Mutations in a minibinder against a Bacillota SRPBCC family protein

The most distinctive residue of the site is a phenylalanine, the first of an adjacent pair that ends a greasy helical stretch. The target is an SRPBCC family protein from Bacillota, and the binder is a helical miniprotein of 89 residues. All structures and binding outcomes here came from computational prediction, and none was measured.

Target sequence: MKSEAKVEKTLNYPIEQVWEIFTNRQDYRWRNEVVNFEPTGENTFEETNLNDMVTKYEVLESDPMNYFKIQMNNKIISGIFDIRFEKIDENKTKVTLHQVNDYDNLLTYLTNTFFLSLEKVLNRYIFQVETELKSRNVTRK

Starting binder: SMTEKERQENMALLKRVITAIADNIPEDSDARPAHIEALKLAKKMLSILQKGGTQKVLNDAADEHGRDFTKHREKFSPSLYAALFEALQ

Predicted structure:
Amino acid sequence: MKSEAKVEKTLNYPIEQVWEIFTNRQDYRWRNEVVNFEPTGENTFEETNLNDMVTKYEVLESDPMNYFKIQMNNKIISGIFDIRFEKIDENKTKVTLHQVNDYDNLLTYLTNTFFLSLEKVLNRYIFQVETELKSRNVTRK
Amino acid sequence: SMTEKERQENMALLKRVITAIADNIPEDSDARPAHIEALKLAKKMLSILQKGGTQKVLNDAADEHGRDFTKHREKFSPSLYAALFEALQ
């Protein structure tokens, strides 16, 4: 049983900065909900959330400044998350975030379907990215 | 595959969800179609289970029609969300 969302946004930052902030997973402290990161293999890592839930990730594709795709698994969901990057100009990058979650039981499916807007989750993630990019560029000046 | 215990638990869950939606359909609102579509999908899922449908058949129905829960949920009333929260406990 699946849920799916796709959102896009043009960020007013160079593609190199946008690629870095979305893909450097070990630099997690600017993300509000992540409290730990652990590399577990060449293309695998774990993140721990505020509720001590561990999500296991595998990098499936990483094509610099073009495409990034990870598989995620925890007690609640398995899913695929991908980002497509498009350079608009030297200071603007379009991102397209796409996530498909797969639920293996009816209770979890109904709970997440009614009470979790995956579109809102992805938009909040983009907002956190924008906030952090703004902070990094103020500091750099 | 789904066990008989899991089937009965899923049927009981869906009966609670159907009651929550049916009891909270707005009478005179542009939100009414959204509540009716959610009710139709929940009833379809229950019918699949009552007829001995497999987990695959249930998953296929959810994957085909699950947008009826999500597309319009911002139109769902606070009373519906309160009832759904209780139904899913």

That phenylalanine, target Phe114, lay with Leu106, Leu107, Leu110 and Phe115 against the binder's first, third and fourth helices. The third helix also reached target Met1 and Lys2. Each variant was built on and compared with the reference, the best design up to that point. Mutated positions are always the binder's.

Variant 1. Glutamate in place of Asp63, in the third helix, was predicted to destabilize the complex greatly. Aspartate had hydrogen-bonded to the backbone of target Lys2, whereas glutamate touched Lys2 without that bond. In this setting, the extra methylene may have carried the carboxylate past its partner.

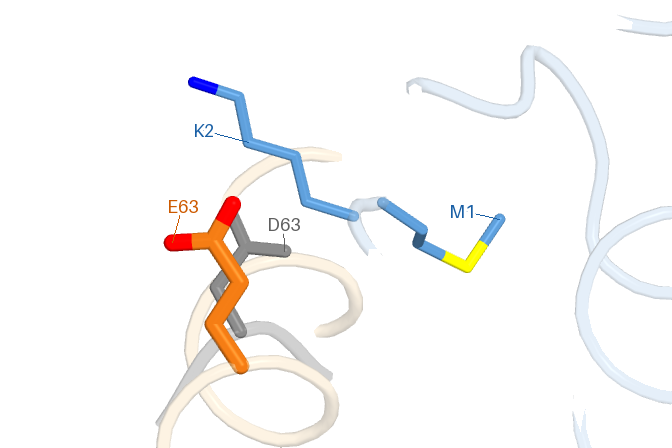
Glutamate in place of Asp63 near target Met1 and Lys2, with the old side chain gray, the new one orange and target residues blue. Here and below, any dashes link polar atoms that lie close in one sampled model; the description keeps to bonds found in a majority of the models.

Variant 2. Serine in place of Asp68, in the third helix, was predicted to stabilize the complex, and this became the reference. Neither residue made steady contact with the target, so the effect was probably indirect. Target Phe114 lost binder Phe76 but gained His65 and Leu88 as neighbors, and its backbone accepted a hydrogen bond from binder Arg73.

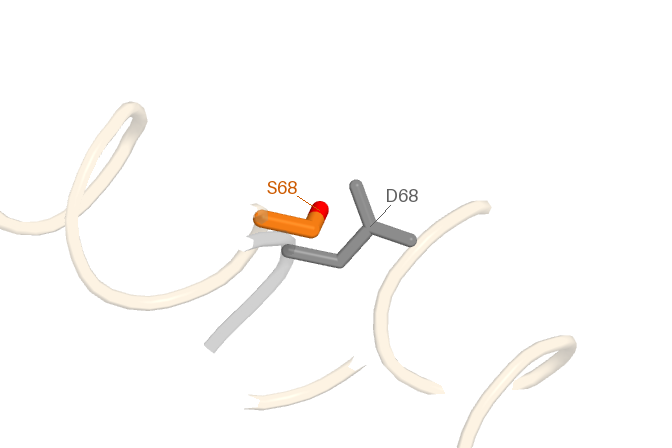
Serine in place of Asp68, with no target residue close enough to draw.

Variant 3. Arginine in place of Leu14 and alanine in place of Tyr81 were predicted to destabilize the complex severely. No reliable binding arrangement emerged. Leu14, in the first helix, had rested on target Leu106, and Tyr81, in the fourth, on target Phe115. A charge beside a leucine and the loss of an aromatic ring could each have hurt.

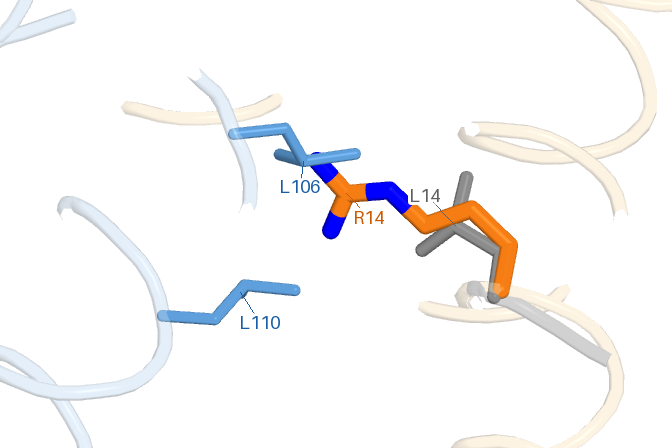
Arginine in place of Leu14, laid onto the earlier pose beside target Leu106 and Leu110.

Variant 4. With phenylalanine in place of both Leu58 and His65, the model predicted a more stable complex, and both third-helix mutations were carried forward. Leu58 had made no steady contact, but Phe58 reached target Leu106. Phe65 kept the histidine's contact with target Phe114 and added Leu110. Larger nonpolar rings probably covered this greasy surface better, though their separate contributions are unknown.

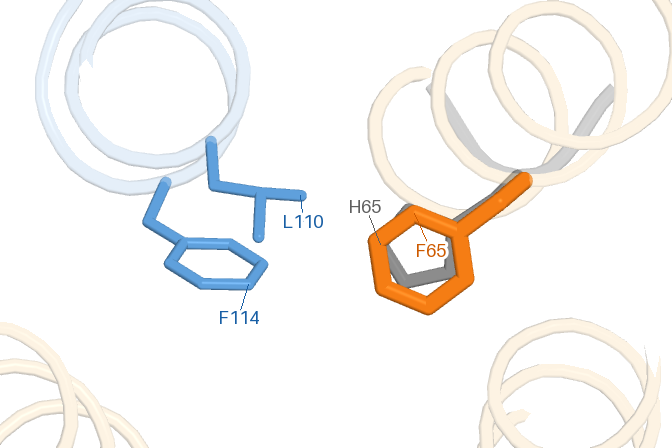
Phenylalanine in place of His65, with target Leu110 and Phe114.

Variant 5. Glutamate in place of both Asn59 and Asp63 was predicted to destabilize the complex sharply. The binder adopted a different pose, leaving target Met1 and the hydrogen bond to Lys2. Glu59 instead met target Phe115 and bonded to the Leu116 backbone, while Glu63 only grazed Phe115. Two long acidic side chains a turn apart may have fitted the original site poorly.

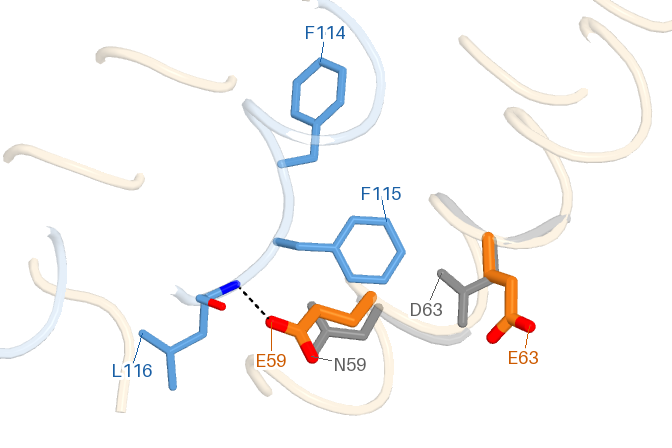
Glutamate in place of Asn59 and Asp63, with the old binder laid onto the new pose near target Phe114, Phe115 and Leu116.

Variant 6. Asparagine in place of Phe69, in the third helix, lowered the predicted stability of the complex. The ring had spanned target Thr113 and Phe114, but the small amide reached only Phe114. Binder Phe76 and Tyr81 gained contact with Phe114, while Val17 lost it and Arg73 lost its bond to that backbone. The rearrangement apparently could not replace a broad nonpolar surface.

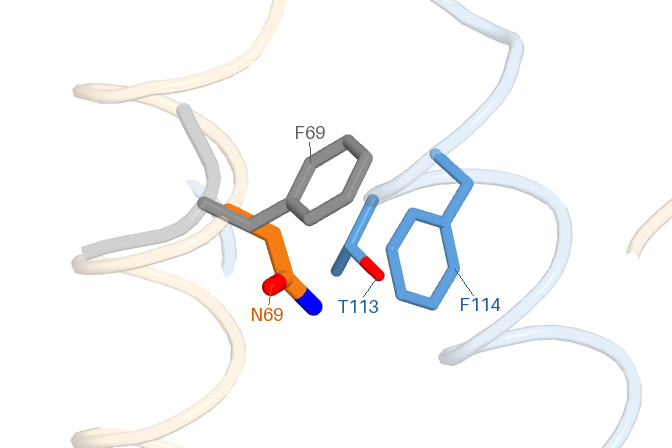
Asparagine in place of Phe69, beside target Thr113 and Phe114.

Variant 7. Glutamate in place of Asn59 and arginine in place of Phe85 left predicted stability about the same, and neither was kept. Glu59 still touched target Met1, and Arg85, in the fourth helix, still lay against target Phe115. Arginine's long aliphatic stem can plausibly stand in for a ring where its charged tip reaches water.

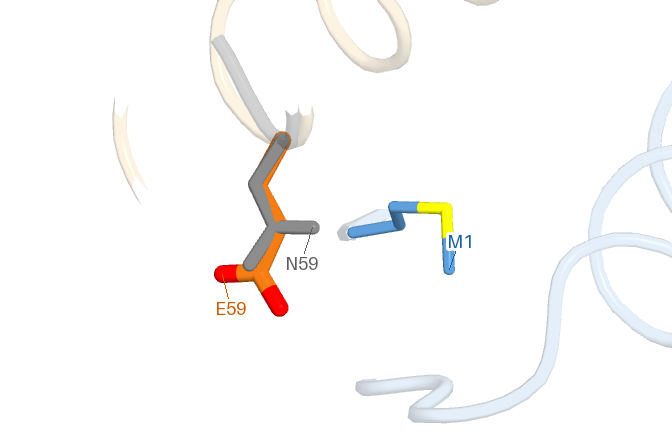
Glutamate in place of Asn59, next to target Met1.

Variant 8. Aspartate in place of Ser47, together with arginine in place of Phe85, was predicted neither to stabilize nor to destabilize the complex appreciably. Position 47, in the second helix, had no steady target contact with either side chain. Arg85 again preserved the contact with target Phe115.

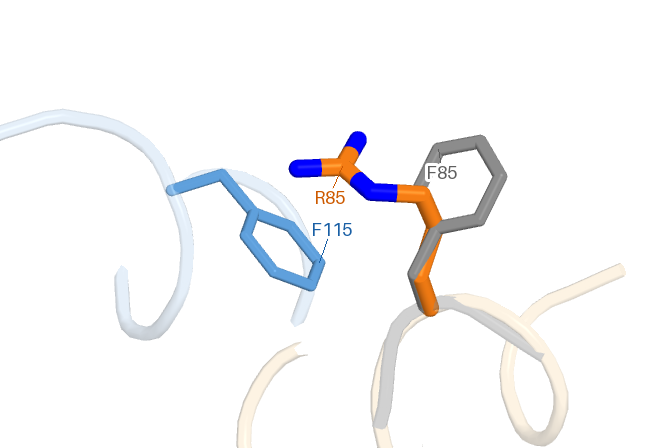
Arginine in place of Phe85, against target Phe115.

Variant 9. For glutamine in place of Ala62, in the third helix, the prediction was a large destabilization. Glutamine kept alanine's contacts with target Met1 and Tyr109, including the backbone hydrogen bond to Tyr109, and added Leu106. However, binder Asn59 and Asp63 both left Met1, and Asp63 lost its bond to Lys2. The extra bulk probably wedged this end of the interface open, outweighing a new salt bridge from binder Glu74 to target Lys120.

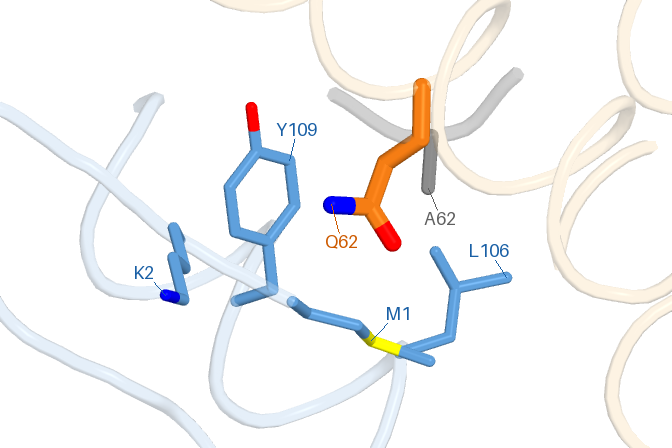
Glutamine in place of Ala62, among target Met1, Lys2, Leu106 and Tyr109.

Variant 10. Arginine in place of Phe69 and tryptophan in place of Leu84 were predicted to destabilize the complex. Arg69 bonded to the backbone of target Phe114 but gave up Thr113. Trp84, in the fourth helix, extended beyond Phe114 to touch Phe115 and bond to the Leu110 backbone. Meanwhile binder Val17 and Phe65 lost Phe114, suggesting that the new contacts displaced better ones, though neither mutation can be blamed alone.

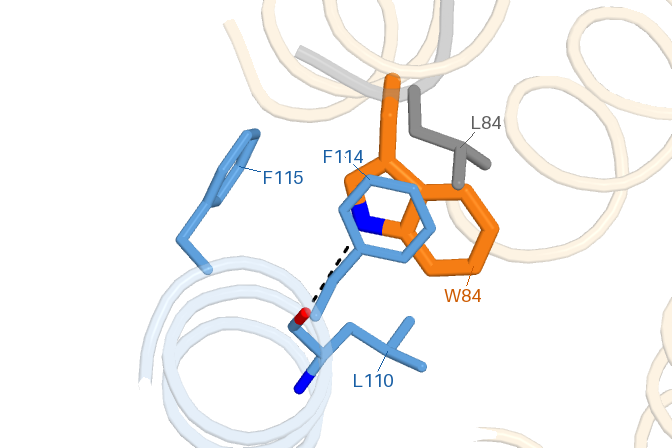
Tryptophan in place of Leu84, with target Leu110, Phe114 and Phe115.

Variant 11. The complex was predicted to be less stable with valine in place of Gly66, in the third helix. Glycine had only skimmed target Tyr109 and Thr113, whereas valine pressed against both. Binder Asp63 gained a hydrogen bond to Tyr109, but Ala62 lost its own, and binder Leu13 and Tyr81 lost target Leu110 and Phe115, respectively. The branched side chain probably held the helices apart.

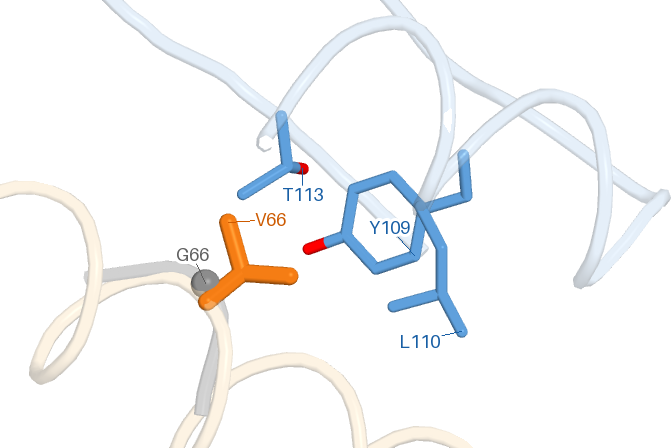
Valine in place of Gly66, facing target Tyr109, Leu110 and Thr113.

Variant 12. Valine in place of Ile48 and glutamate in place of Asn59 made little difference to predicted stability. Position 48, in the second helix, made no steady target contact before or after. Glu59 again stayed against target Met1, so glutamate seemed acceptable here while Asp63 remained.

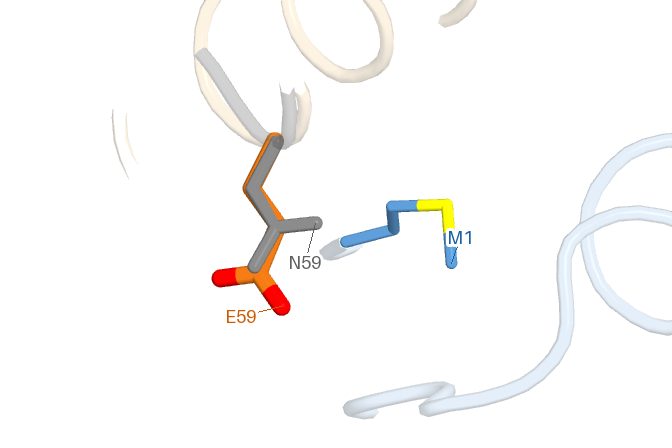
Glutamate in place of Asn59, alongside target Met1.

Variant 13. Proline in place of both Phe65 and Leu88 was predicted to destabilize the complex heavily. The model could not place the binder with confidence. Phe65 had covered target Leu110 and Phe114, and Leu88, in the fourth helix, had touched those along with Leu107 and Thr111. Proline lacks a backbone amide hydrogen, so the mutations may have distorted the helices as well as removing central packing.

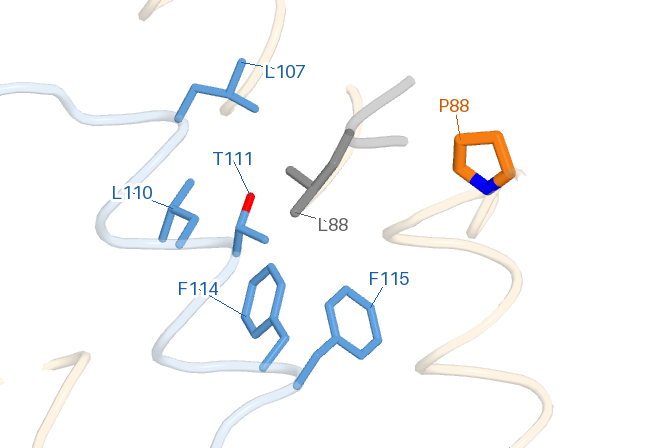
Proline in place of Leu88, laid onto the earlier pose near target Leu107, Leu110, Thr111, Phe114 and Phe115.

Variant 14. Aspartate in place of Pro33 and glutamate in place of Asp63 left the complex about as stable as the reference in the prediction. Position 33, in the second helix, had no steady target contact either way. Unlike in variant 1, Glu63 kept the hydrogen bond to the target Lys2 backbone, and it also touched Met1. This suggests that the bond mattered more than which acid supplied it.

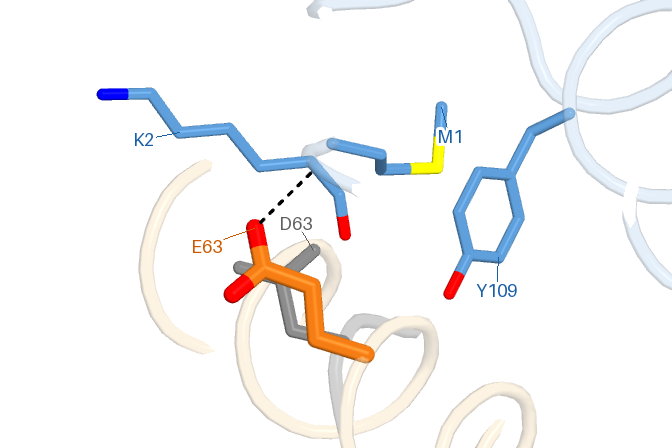
Glutamate in place of Asp63, with target Met1, Lys2 and Tyr109.

Variant 15. Threonine in place of Asn59 brought a steep fall in predicted stability. The pose shifted, with position 59 moving from target Met1 to Phe115, and binder Tyr81 losing Phe115. Since glutamate had been tolerated here, threonine's branching close to the helix backbone may have been the problem, although the contacts do not establish this.

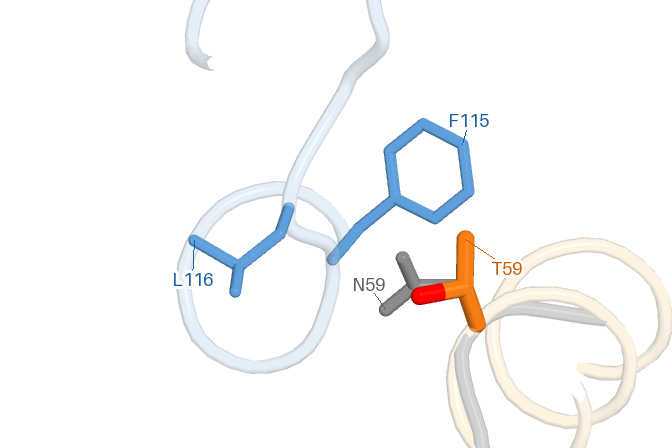
Threonine in place of Asn59, with the old binder laid onto the new pose near target Phe115 and Leu116.

Variant 16. Asparagine in place of Ala62 and alanine in place of Phe65 were predicted to destabilize the complex drastically. No dependable pose was found. The pair added polar bulk beside target Met1 and Tyr109, where glutamine had already fared badly, and removed the ring covering Leu110 and Phe114. Either could have been responsible.

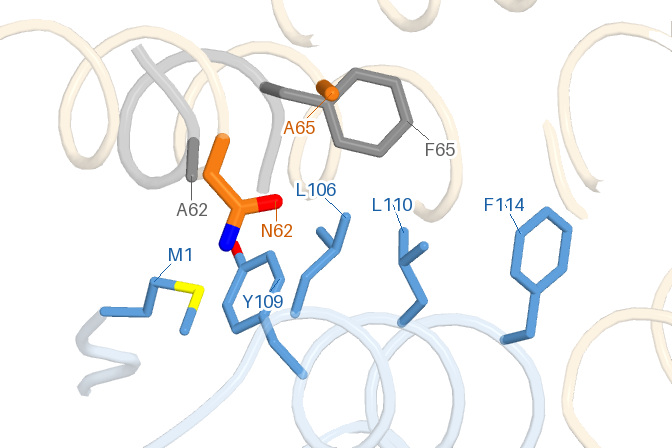
Asparagine in place of Ala62 and alanine in place of Phe65, with target Met1, Leu106, Tyr109, Leu110 and Phe114.

Variant 17. Arginine in place of Phe85, on its own, was predicted to be roughly neutral. It kept the contact with target Phe115, as in the paired variants, indicating that this position did not need an aromatic ring.

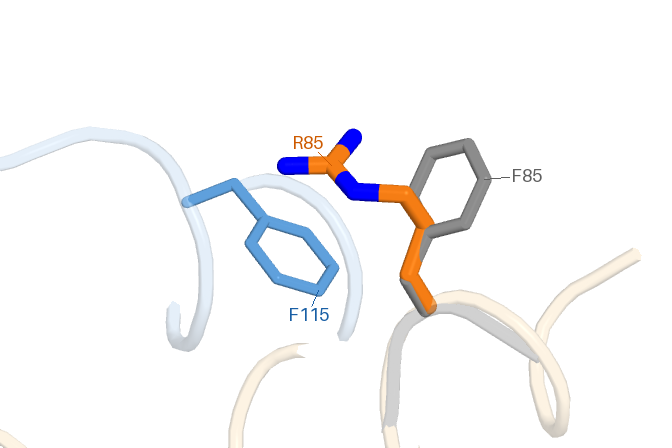
Arginine in place of Phe85, beside target Phe115.

Variant 18. With methionine in place of Leu13 and serine in place of Val17, both in the first helix, predicted stability was essentially unchanged. Methionine, similarly nonpolar, retained leucine's contacts with target Leu106, Leu107 and Leu110. Serine only brushed Phe114, where valine had sat firmly, perhaps at little cost because other binder residues surrounded that ring.

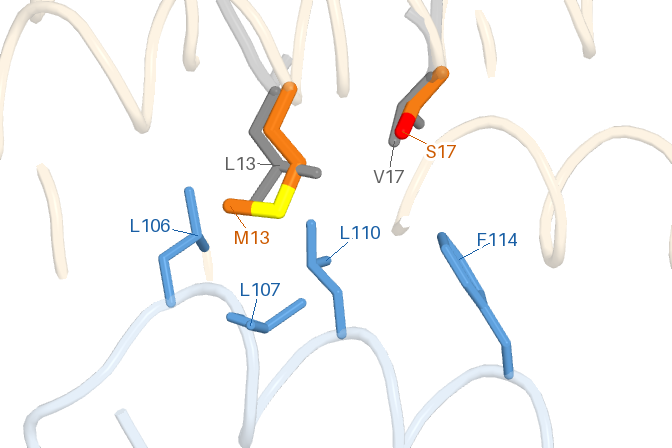
Methionine in place of Leu13 and serine in place of Val17, with target Leu106, Leu107, Leu110 and Phe114.

The best design overall was variant 4, carrying serine in place of Asp68 and phenylalanine in place of Leu58 and His65. It was predicted to form a far more stable complex than the starting binder, with a confidently modelled interface.

Final binder: SMTEKERQENMALLKRVITAIADNIPEDSDARPAHIEALKLAKKMLSILQKGGTQKVFNDAADEFGRSFTKHREKFSPSLYAALFEALQ

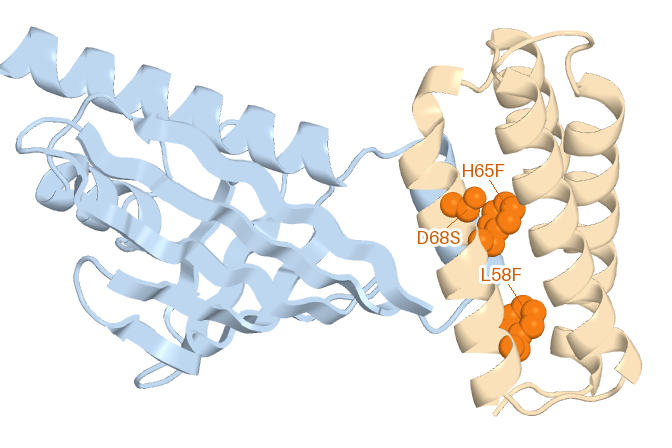
The whole final complex, with the target pale blue, the binder pale orange and side chains that differ from the start as orange spheres.

The predictions favored broad nonpolar cover of target Leu106, Leu110 and Phe114, supplied by phenylalanines at binder positions 58, 65 and 69 and by aliphatic residues at 13, 14, 84 and 88. Target Phe115 was met by binder Tyr81 and by position 85, which accepted phenylalanine or arginine. Near target Met1 and Tyr109, the predictions favored alanine at 62, glycine at 66, and asparagine or glutamate at 59. The preferred polar contacts were to the target backbone, from an acid at 63 to Lys2, most dependably aspartate, and from Arg73 to Thr113 and Phe114. Serine was favored over aspartate at 68, off the interface.

The predictions argued against added bulk at 62 or 66, a polar residue at 69, threonine at 59, and glutamate at 59 and 63 together. They also disfavored paired mutations that removed hydrophobic contacts or put prolines into the contacting helices.